# A nanobody against a Streptomyces RelE/ParE family toxin

A binder at this site has to cover a hydrophobic patch formed by helix and strand side chains while accommodating charges of both signs around it. The target is a type II toxin-antitoxin system RelE/ParE family toxin from Streptomyces, and the binder is a nanobody (VHH). All structures and effects on binding are computed predictions, presumably reasonable but never measured.

Target sequence: MYKLRYSPPVEAVWDSLPDQARDEFTRAIAAACDDPWKHTKPRGEDPRDVRRILHLQHTVAGLLIMEAATFGRIYVDSLDYLS

Starting nanobody: QVQLAESGGGLVQPGGSLRLSCSASGGLSGLIMLGWYRQAPGKQRELVASINGVDPGTTNYADSVKGRFTISRDNVEKRVYLEMNNLKPEDTAVYYCNADRVFSEYWGQGTQVTVSS

The two are predicted to dock like this:
């Protein structure tokens, strides 16, 4: 289980998304928080790359998997609306 | 905004049971995770149990509570529950309800659970 973290620019994009794109992202990110290795693709060729891509119908997001002593985190470092 | 309120804490003997409840004003829509955390004096707040906001069949438990505690949710009544069985003195803590949306995190005020003879 991973806690979600994000940056202010990503929040601004989220605030502008239509409801359908928000609903889609919410479902996908909830699954990624349970198991990001299963529910995202690596940015490069290494399946263990902590830099992940979440490419959906309405959005694409860059994620960073961060392990910690008590909890893992998923950092959303980019979010783009695809219409 | 989501407001969380816990109930069901109290004093119980070792081996006893309690059921914690957390109500969520504003509903459960858009939540990615709901969970229970606890904090004992002098210790860091730790996860006890979590349940996926989209798929309620997906749960996670701290090793120390597996087999004894069960998290569940009721989307109609907008509540999250923690069934605590076979309670031990080391379960004594303030228990907090927690919920995440994509860009928001919410905490309840906490409910005291004390396990003592």
């Amino acid at each position: 289980m991973y806690k979600l973290r994000y940056s202010p620019p990503v929040e601004a994009v989220w605030d502008s998304l239509p409801d359908q794109a928000r609903d889609e992202f919410t479902r996908a990110i909830a699954a990624a928080c349970d198991d990001p290795w299963k529910h995202t693709k690596p940015r490069g060729e290494d399946p263990r790359d902590v830099r992940r891509i979440l490419h959906l119908q309405h959005t694409v997001a860059g994620l960073l998997i961060m392990e910690a002593a008590t909890f893992g985190r998923i950092y959303v470092d980019s979010l783009d609306y695809l219409s | 905004q989501v407001q969380l309120a816990e109930s069901g804490g109290g004093l119980v003997q070792p081996g006893g049971s309690l059921r914690l409840s957390c109500s969520a004003s504003g509903g459960l829509s858009g939540l990615i995770m709901l969970g229970w955390y606890r904090q004992a004096p002098g210790k860091q707040r730790e996860l006890v149990a979590s349940i996926n906001g989209v798929d309620p069949g997906t749960t996670n438990y701290a090793d120390s509570v597996k087999g004894r505690f069960t998290i569940s949710r009721d989307n109609v009544e907008k509540r999250v529950y923690l069934e605590m069985n076979n309670l031990k003195p080391e379960d004594t803590a303030v228990y907090y309800c927690n919920a995440d949306r994509v860009f928001s995190e919410y905490w309840g005020q906490g409910t005291q659970v004390t396990v003592s003879s």

Residues are numbered sequentially along each chain, not by an antibody scheme. Initially, the binder's CDR3 lies across the hydrophobic patch and pairs acidic residues with target K3. CDR1 meets the target's N-terminal strand and A30, while CDR2 runs along the helix from target R27 to D34. All mutations are in the nanobody, and each mutant is made from and compared with the running best.

## The CDR3 tip and its neighbors

V102P alters a CDR3 valine that packs against target L4, W14, F25 and T26. It is predicted to boost binding and becomes the running best. Proline keeps these contacts except L4, and neighboring F103 trades target E11 for F25. The ring probably stiffens the loop in a shape that suits the patch.

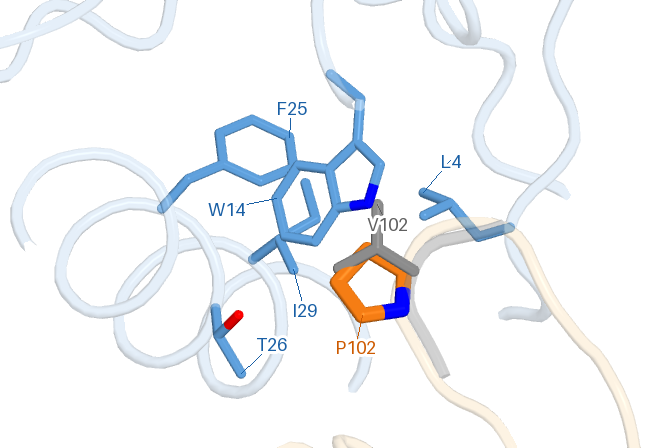
V102P with target L4, W14, F25, T26 and I29; in close-ups the old side chain is gray, the new one orange and target residues blue. Only one of the repeated predictions is pictured each time, with dashes for its possible hydrogen bonds; the text goes by what most predictions agree on, which may be fewer bonds.

In I32S+M33D+S104F, the original isoleucine rests on target L4, I29 and A30, the methionine on M1, and the serine only grazes Y6. The combination is predicted to diminish binding sharply, leaving no reliable pose. Stripping nonpolar surface from CDR1 is a plausible cause, though the phenylalanine may contribute.

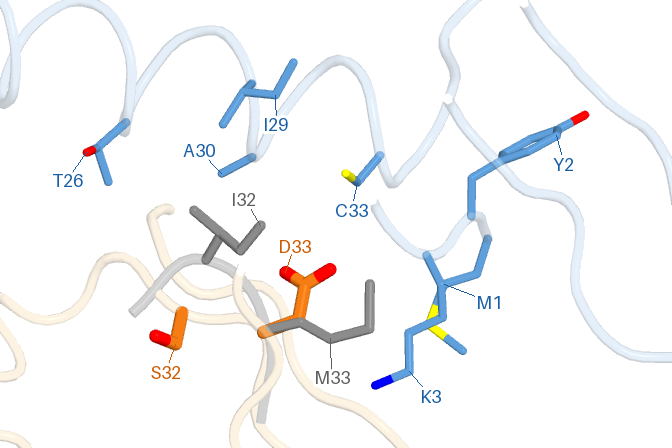
I32S and M33D, laid onto the earlier pose, with target M1, K3, I29 and A30.

T58H+P102I+F103I replaces a CDR2 threonine lying against target D34, the new proline, and a phenylalanine that packs on target Y6, V10, W14 and F25 and hydrogen bonds to Y6 through the backbone. Predicted binding is greatly diminished, and the model cannot place the nanobody with confidence. Hydrophobicity alone may not suffice at the tip, but the histidine confounds that reading.

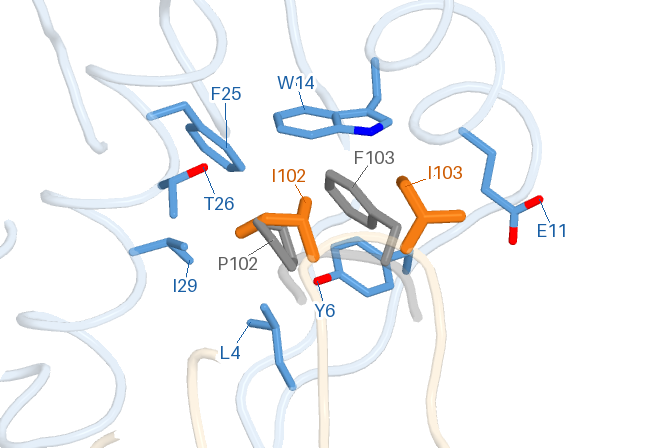
P102I and F103I with target Y6, W14, F25 and T26.

F103K changes only that phenylalanine, in the midst of the target's aromatic residues. This too is predicted to diminish binding severely. No dependable pose remains, probably because a flexible, charged chain substitutes poorly for a ring in nonpolar surroundings.

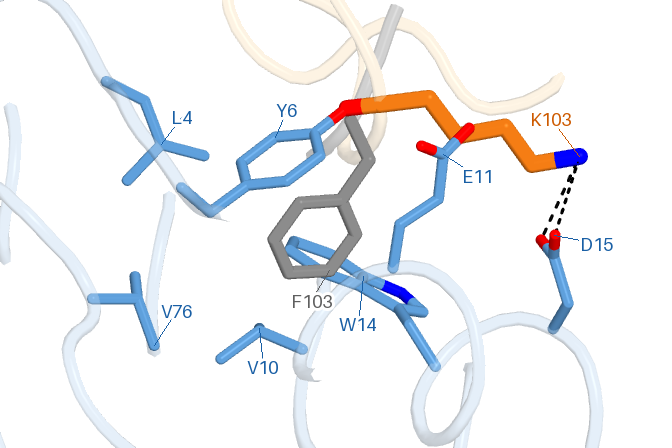
F103K with target Y6, V10, E11 and W14.

## The K3 contact and the helix face

D100E lengthens the CDR3 aspartate that forms a salt bridge with target K3. The mutation is predicted to diminish binding. The bridge survives and framework Y37 gains a hydrogen bond to K3, but binder N52 loses one to target D34. This exchange does not clearly explain the result.

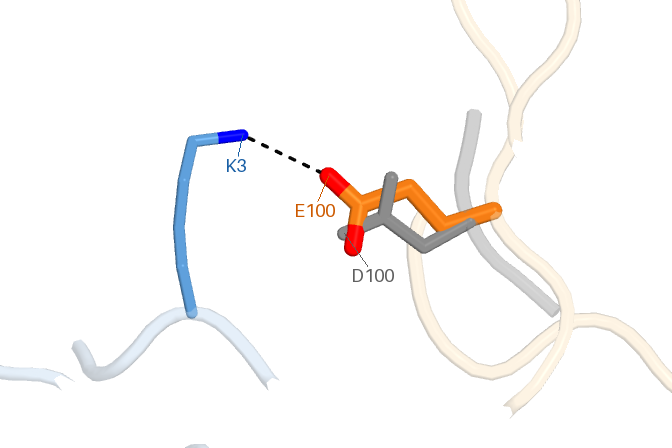
D100E with target K3.

I32M acts on the CDR1 isoleucine seated against target L4, I29 and A30. It is also expected to diminish binding. The pose shifts: M32 touches target T26 and A30, and binder S29 and G30 reach target D19 and D23, respectively. Meanwhile binder M33 leaves target M1, and N52 loses its hydrogen bonds to target A30 and D34. The compact, branched isoleucine seems to hold the interface in register better.

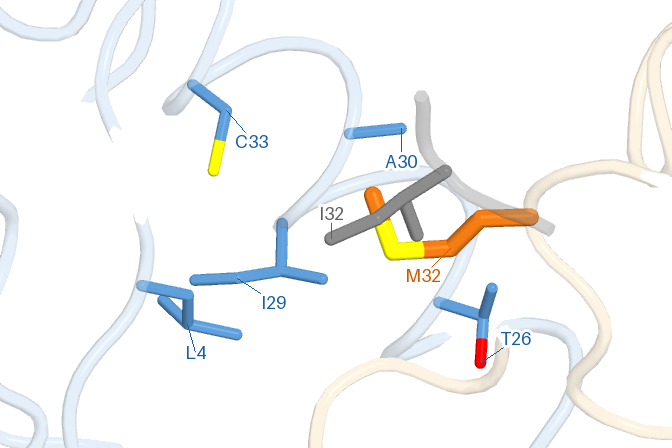
I32M with target L4, T26, I29 and A30.

T58D exchanges the threonine packed against target D34 for an acid. The prediction is for much diminished binding, with no credible pose. Repulsion between neighboring carboxylates is the likely reason.

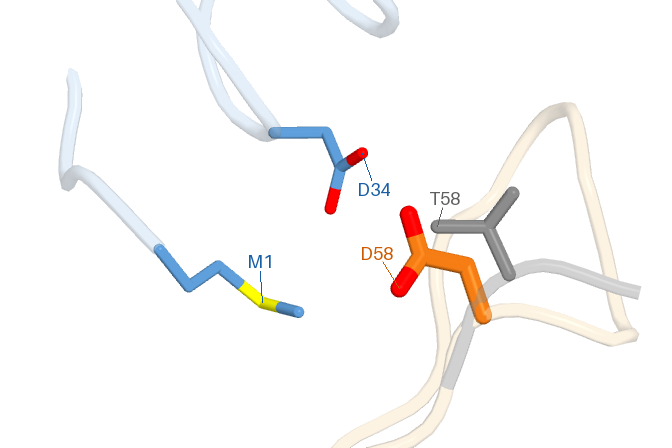
T58D with target M1 and D34.

G30K+S104N+E105D involves two residues that just brush target T26 and Y6, respectively, and a glutamate salt-bridged to target K3. Together they are predicted to diminish binding heavily, and placement becomes uncertain. Aspartate may fall short of K3, or CDR1 may need its glycine's flexibility; the effects cannot be separated.

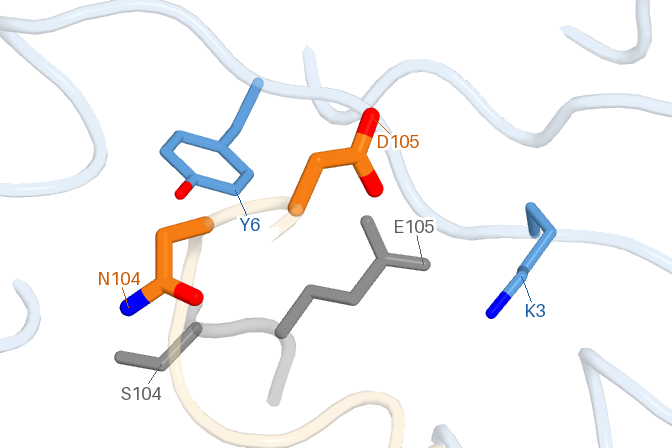
E105D and S104N, laid onto the earlier pose, with target K3 and Y6.

N52R replaces a CDR2 asparagine that hydrogen bonds to the target's A30 backbone and to D34, on which it also packs. Predicted binding diminishes steeply, and no convincing pose emerges. Although arginine could in principle pair with D34, it is probably too long for this close approach to the helix.

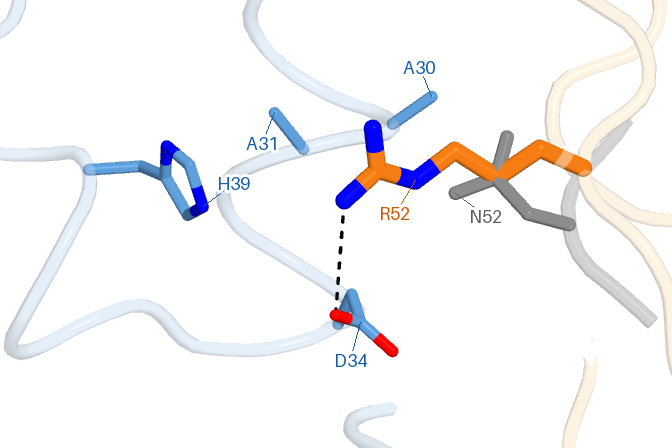
N52R with target A30, A31, D34 and H39.

## The aromatic patch and the D34 edge

P102F+F103G moves the aromatic ring back one position, replacing the proline on target W14, F25 and T26 and the phenylalanine on Y6, V10, W14 and F25. The pair is predicted to diminish binding drastically. The model finds no trustworthy pose, suggesting that a ring at 102 cannot stand in for one at 103, at least in this more flexible loop.

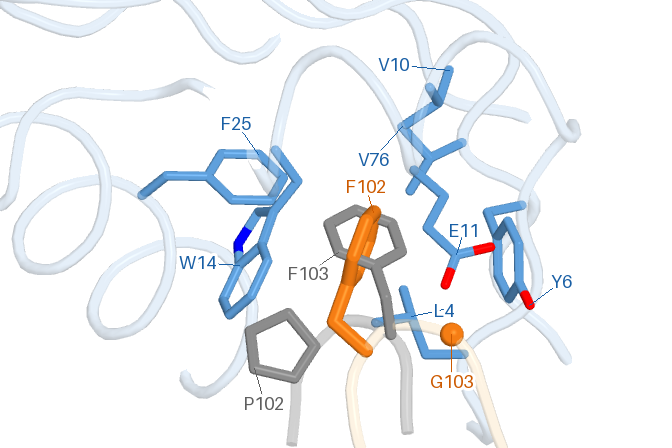
P102F and F103G with target Y6, V10, W14 and F25.

G30E+V54I+F103L alters the glycine skimming target T26, a CDR2 valine on target R27 and A30, and the same phenylalanine. Binding is expected to diminish greatly, again without a settled pose. Leucine may fill the aromatic patch incompletely, although either accompanying mutation could be responsible.

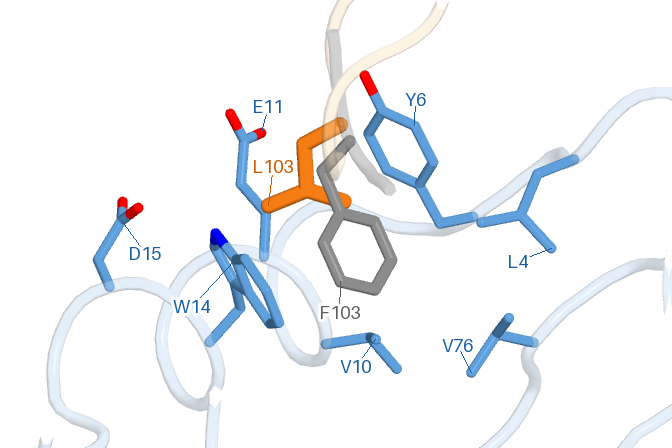
F103L, laid onto the earlier pose, with target Y6, V10 and W14.

In L31F+G57S+T58V, the leucine and glycine have no persistent target contact, while the threonine lies against target D34. This mutant is predicted to boost binding and takes over as the running best. V58 stays on D34, and F31 and S57 make no lasting contact. Binder N52 loses its hydrogen bond to D34, and V54 leaves target R27. The contacts do not explain the gain, which may reflect loop conformation and cannot be assigned to one mutation.

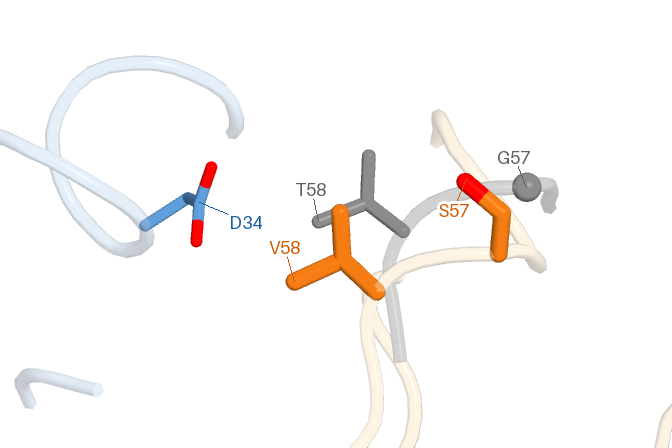
T58V and G57S with target D34.

M33F changes the CDR1 methionine that now lies over target M1 and K3. Predicted binding is essentially unchanged, so the running best keeps methionine. The ring preserves both contacts, while binder E105 loses its salt bridge to K3. The position appears to have room for a bulky side chain.

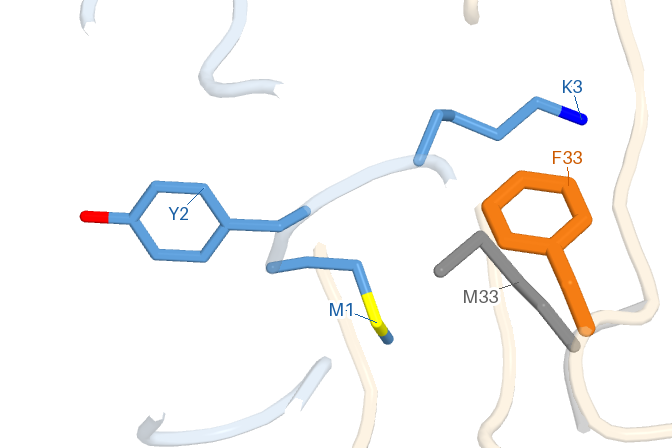
M33F with target M1, Y2 and K3.

N52W removes the asparagine that still hydrogen bonds to the backbone of target A30. It is predicted to diminish binding substantially, and the pose is no longer well defined. As with arginine, a large side chain probably crowds the helix and forfeits a short polar contact.

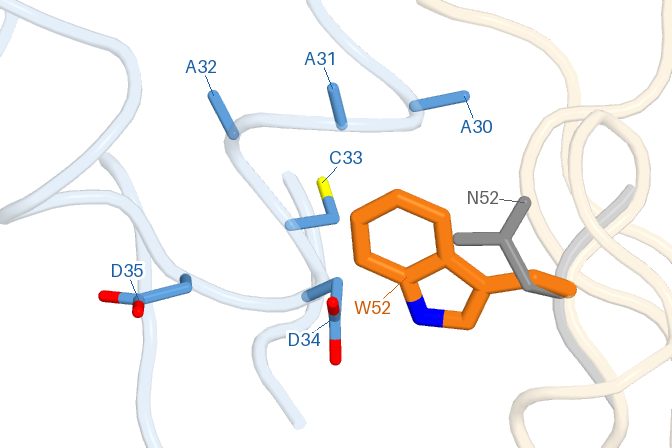
N52W, laid onto the earlier pose, with target A30, A31, C33 and D34.

## The N-terminal strand and CDR2

S50T+F103R+E105Y replaces a serine against target M1, the phenylalanine whose patch now includes target V76 and L79, and the glutamate paired with target K3. A large decline in binding is predicted, with no reliable placement. Charge at 103 is a likely contributor, given F103K, and the acid at 105 is gone as well.

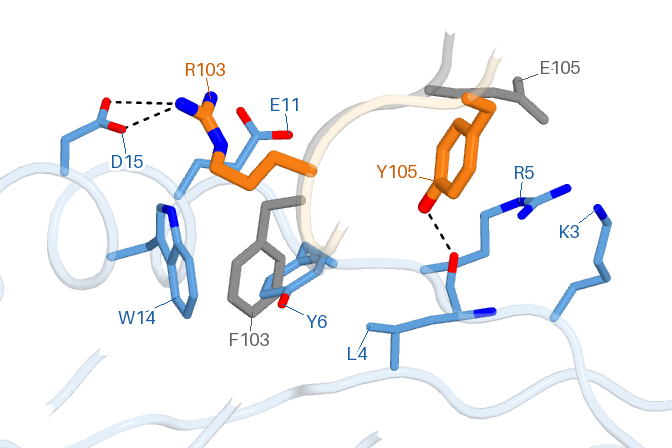
F103R and E105Y with target K3, Y6, E11 and W14.

M33R+D100E changes the methionine on target M1 and K3 along with the aspartate bridged to K3. The pair is predicted to boost binding, and both mutations enter the running best. R33 packs on M1 and hydrogen bonds to the target's Y2 backbone, despite lying near the like charge of K3. E100 keeps the salt bridge. Binder Y37 gains a hydrogen bond to K3, L47 meets M1, and V54 returns to target R27. Since D100E alone was unfavorable in an earlier background, context appears to matter: the glutamate may offset the arginine's charge. M33R is not tested alone.

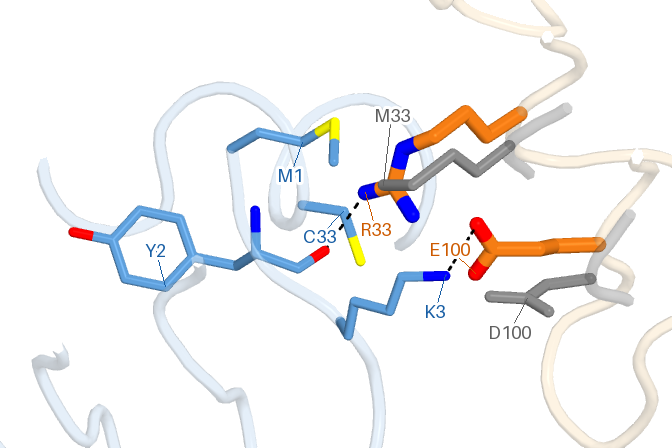
M33R and D100E with target M1, Y2, K3 and C33.

R33Q+S50A+N98L replaces that arginine, with its contacts to target M1 and Y2, and two residues that now only graze target M1 and K3, respectively. The set is predicted to diminish binding markedly. Q33 retains M1 but lacks the Y2 hydrogen bond, while A50 and L98 remain marginal contacts. Binder L47, P102 and F103 lose target M1, I29 and V76, respectively. The missing backbone bond may outweigh any relief of charge repulsion, though all three mutations could contribute.

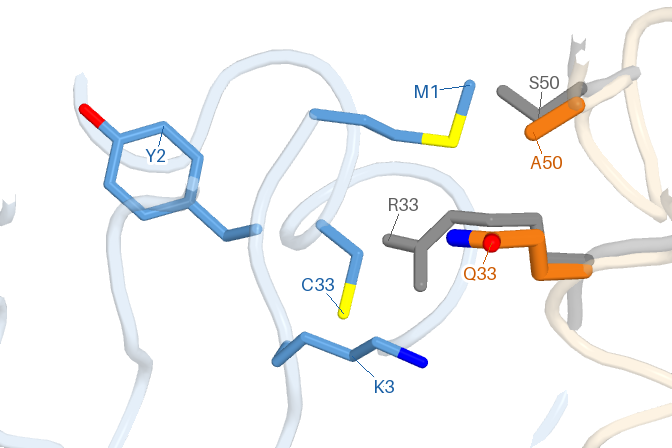
R33Q and S50A with target M1, Y2, K3 and C33.

V58P substitutes the valine resting on target D34. Predicted binding diminishes sharply, and no confident placement is found. Proline restricts the backbone and removes its amide hydrogen, which probably distorts this part of CDR2.

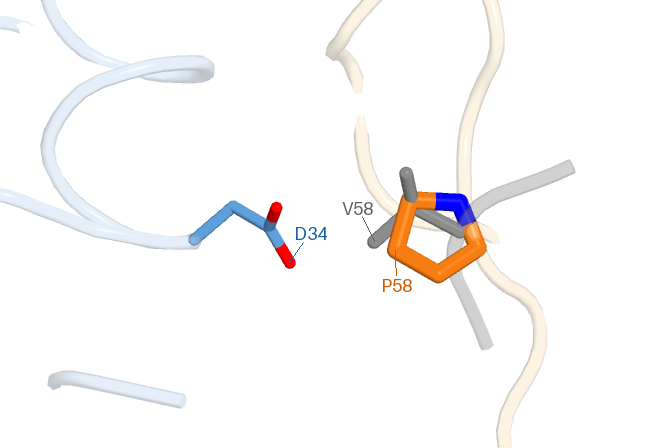
V58P with target D34.

## What the target wants

The best design overall carries L31F+M33R+G57S+T58V+D100E+V102P. It is predicted to bind far better than the start, with moderate confidence in the modelled interface.

Final nanobody: QVQLAESGGGLVQPGGSLRLSCSASGGLSGFIRLGWYRQAPGKQRELVASINGVDPSVTNYADSVKGRFTISRDNVEKRVYLEMNNLKPEDTAVYYCNAERPFSEYWGQGTQVTVSS

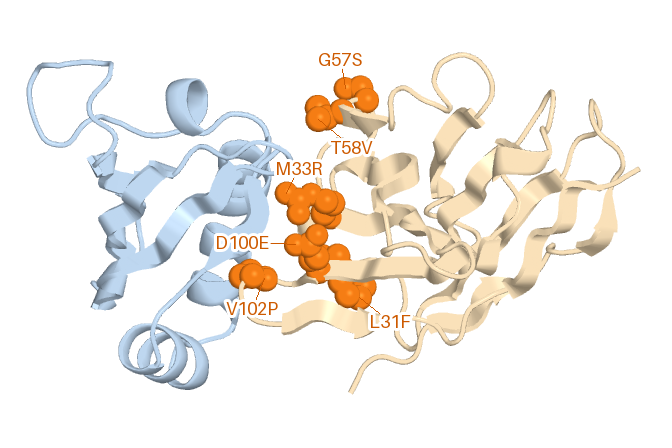
The final complex, with the target pale blue, the binder pale orange and side chains that differ from the start as orange spheres.

The predictions favor a rigid, nonpolar CDR3 tip, with proline at binder position 102 against target W14, F25, T26 and I29, and phenylalanine at 103 against Y6, V10, W14, F25 and V76. Every mutant lacking that phenylalanine fares much worse, although only lysine is tested alone.

At the target's N-terminus, they favor acids at binder positions 100 and 105 around K3, with glutamate at 100 preferred only alongside an arginine at 33 that reaches the Y2 backbone. Along the helix, they favor branched isoleucine at binder position 32 against target L4 and A30, compact asparagine at 52 bonded to the A30 backbone, and a small, neutral, branched residue at 58 beside D34. The changes they disfavor most clearly are positive charge at 103, bulk at 52, and aspartate or proline at 58.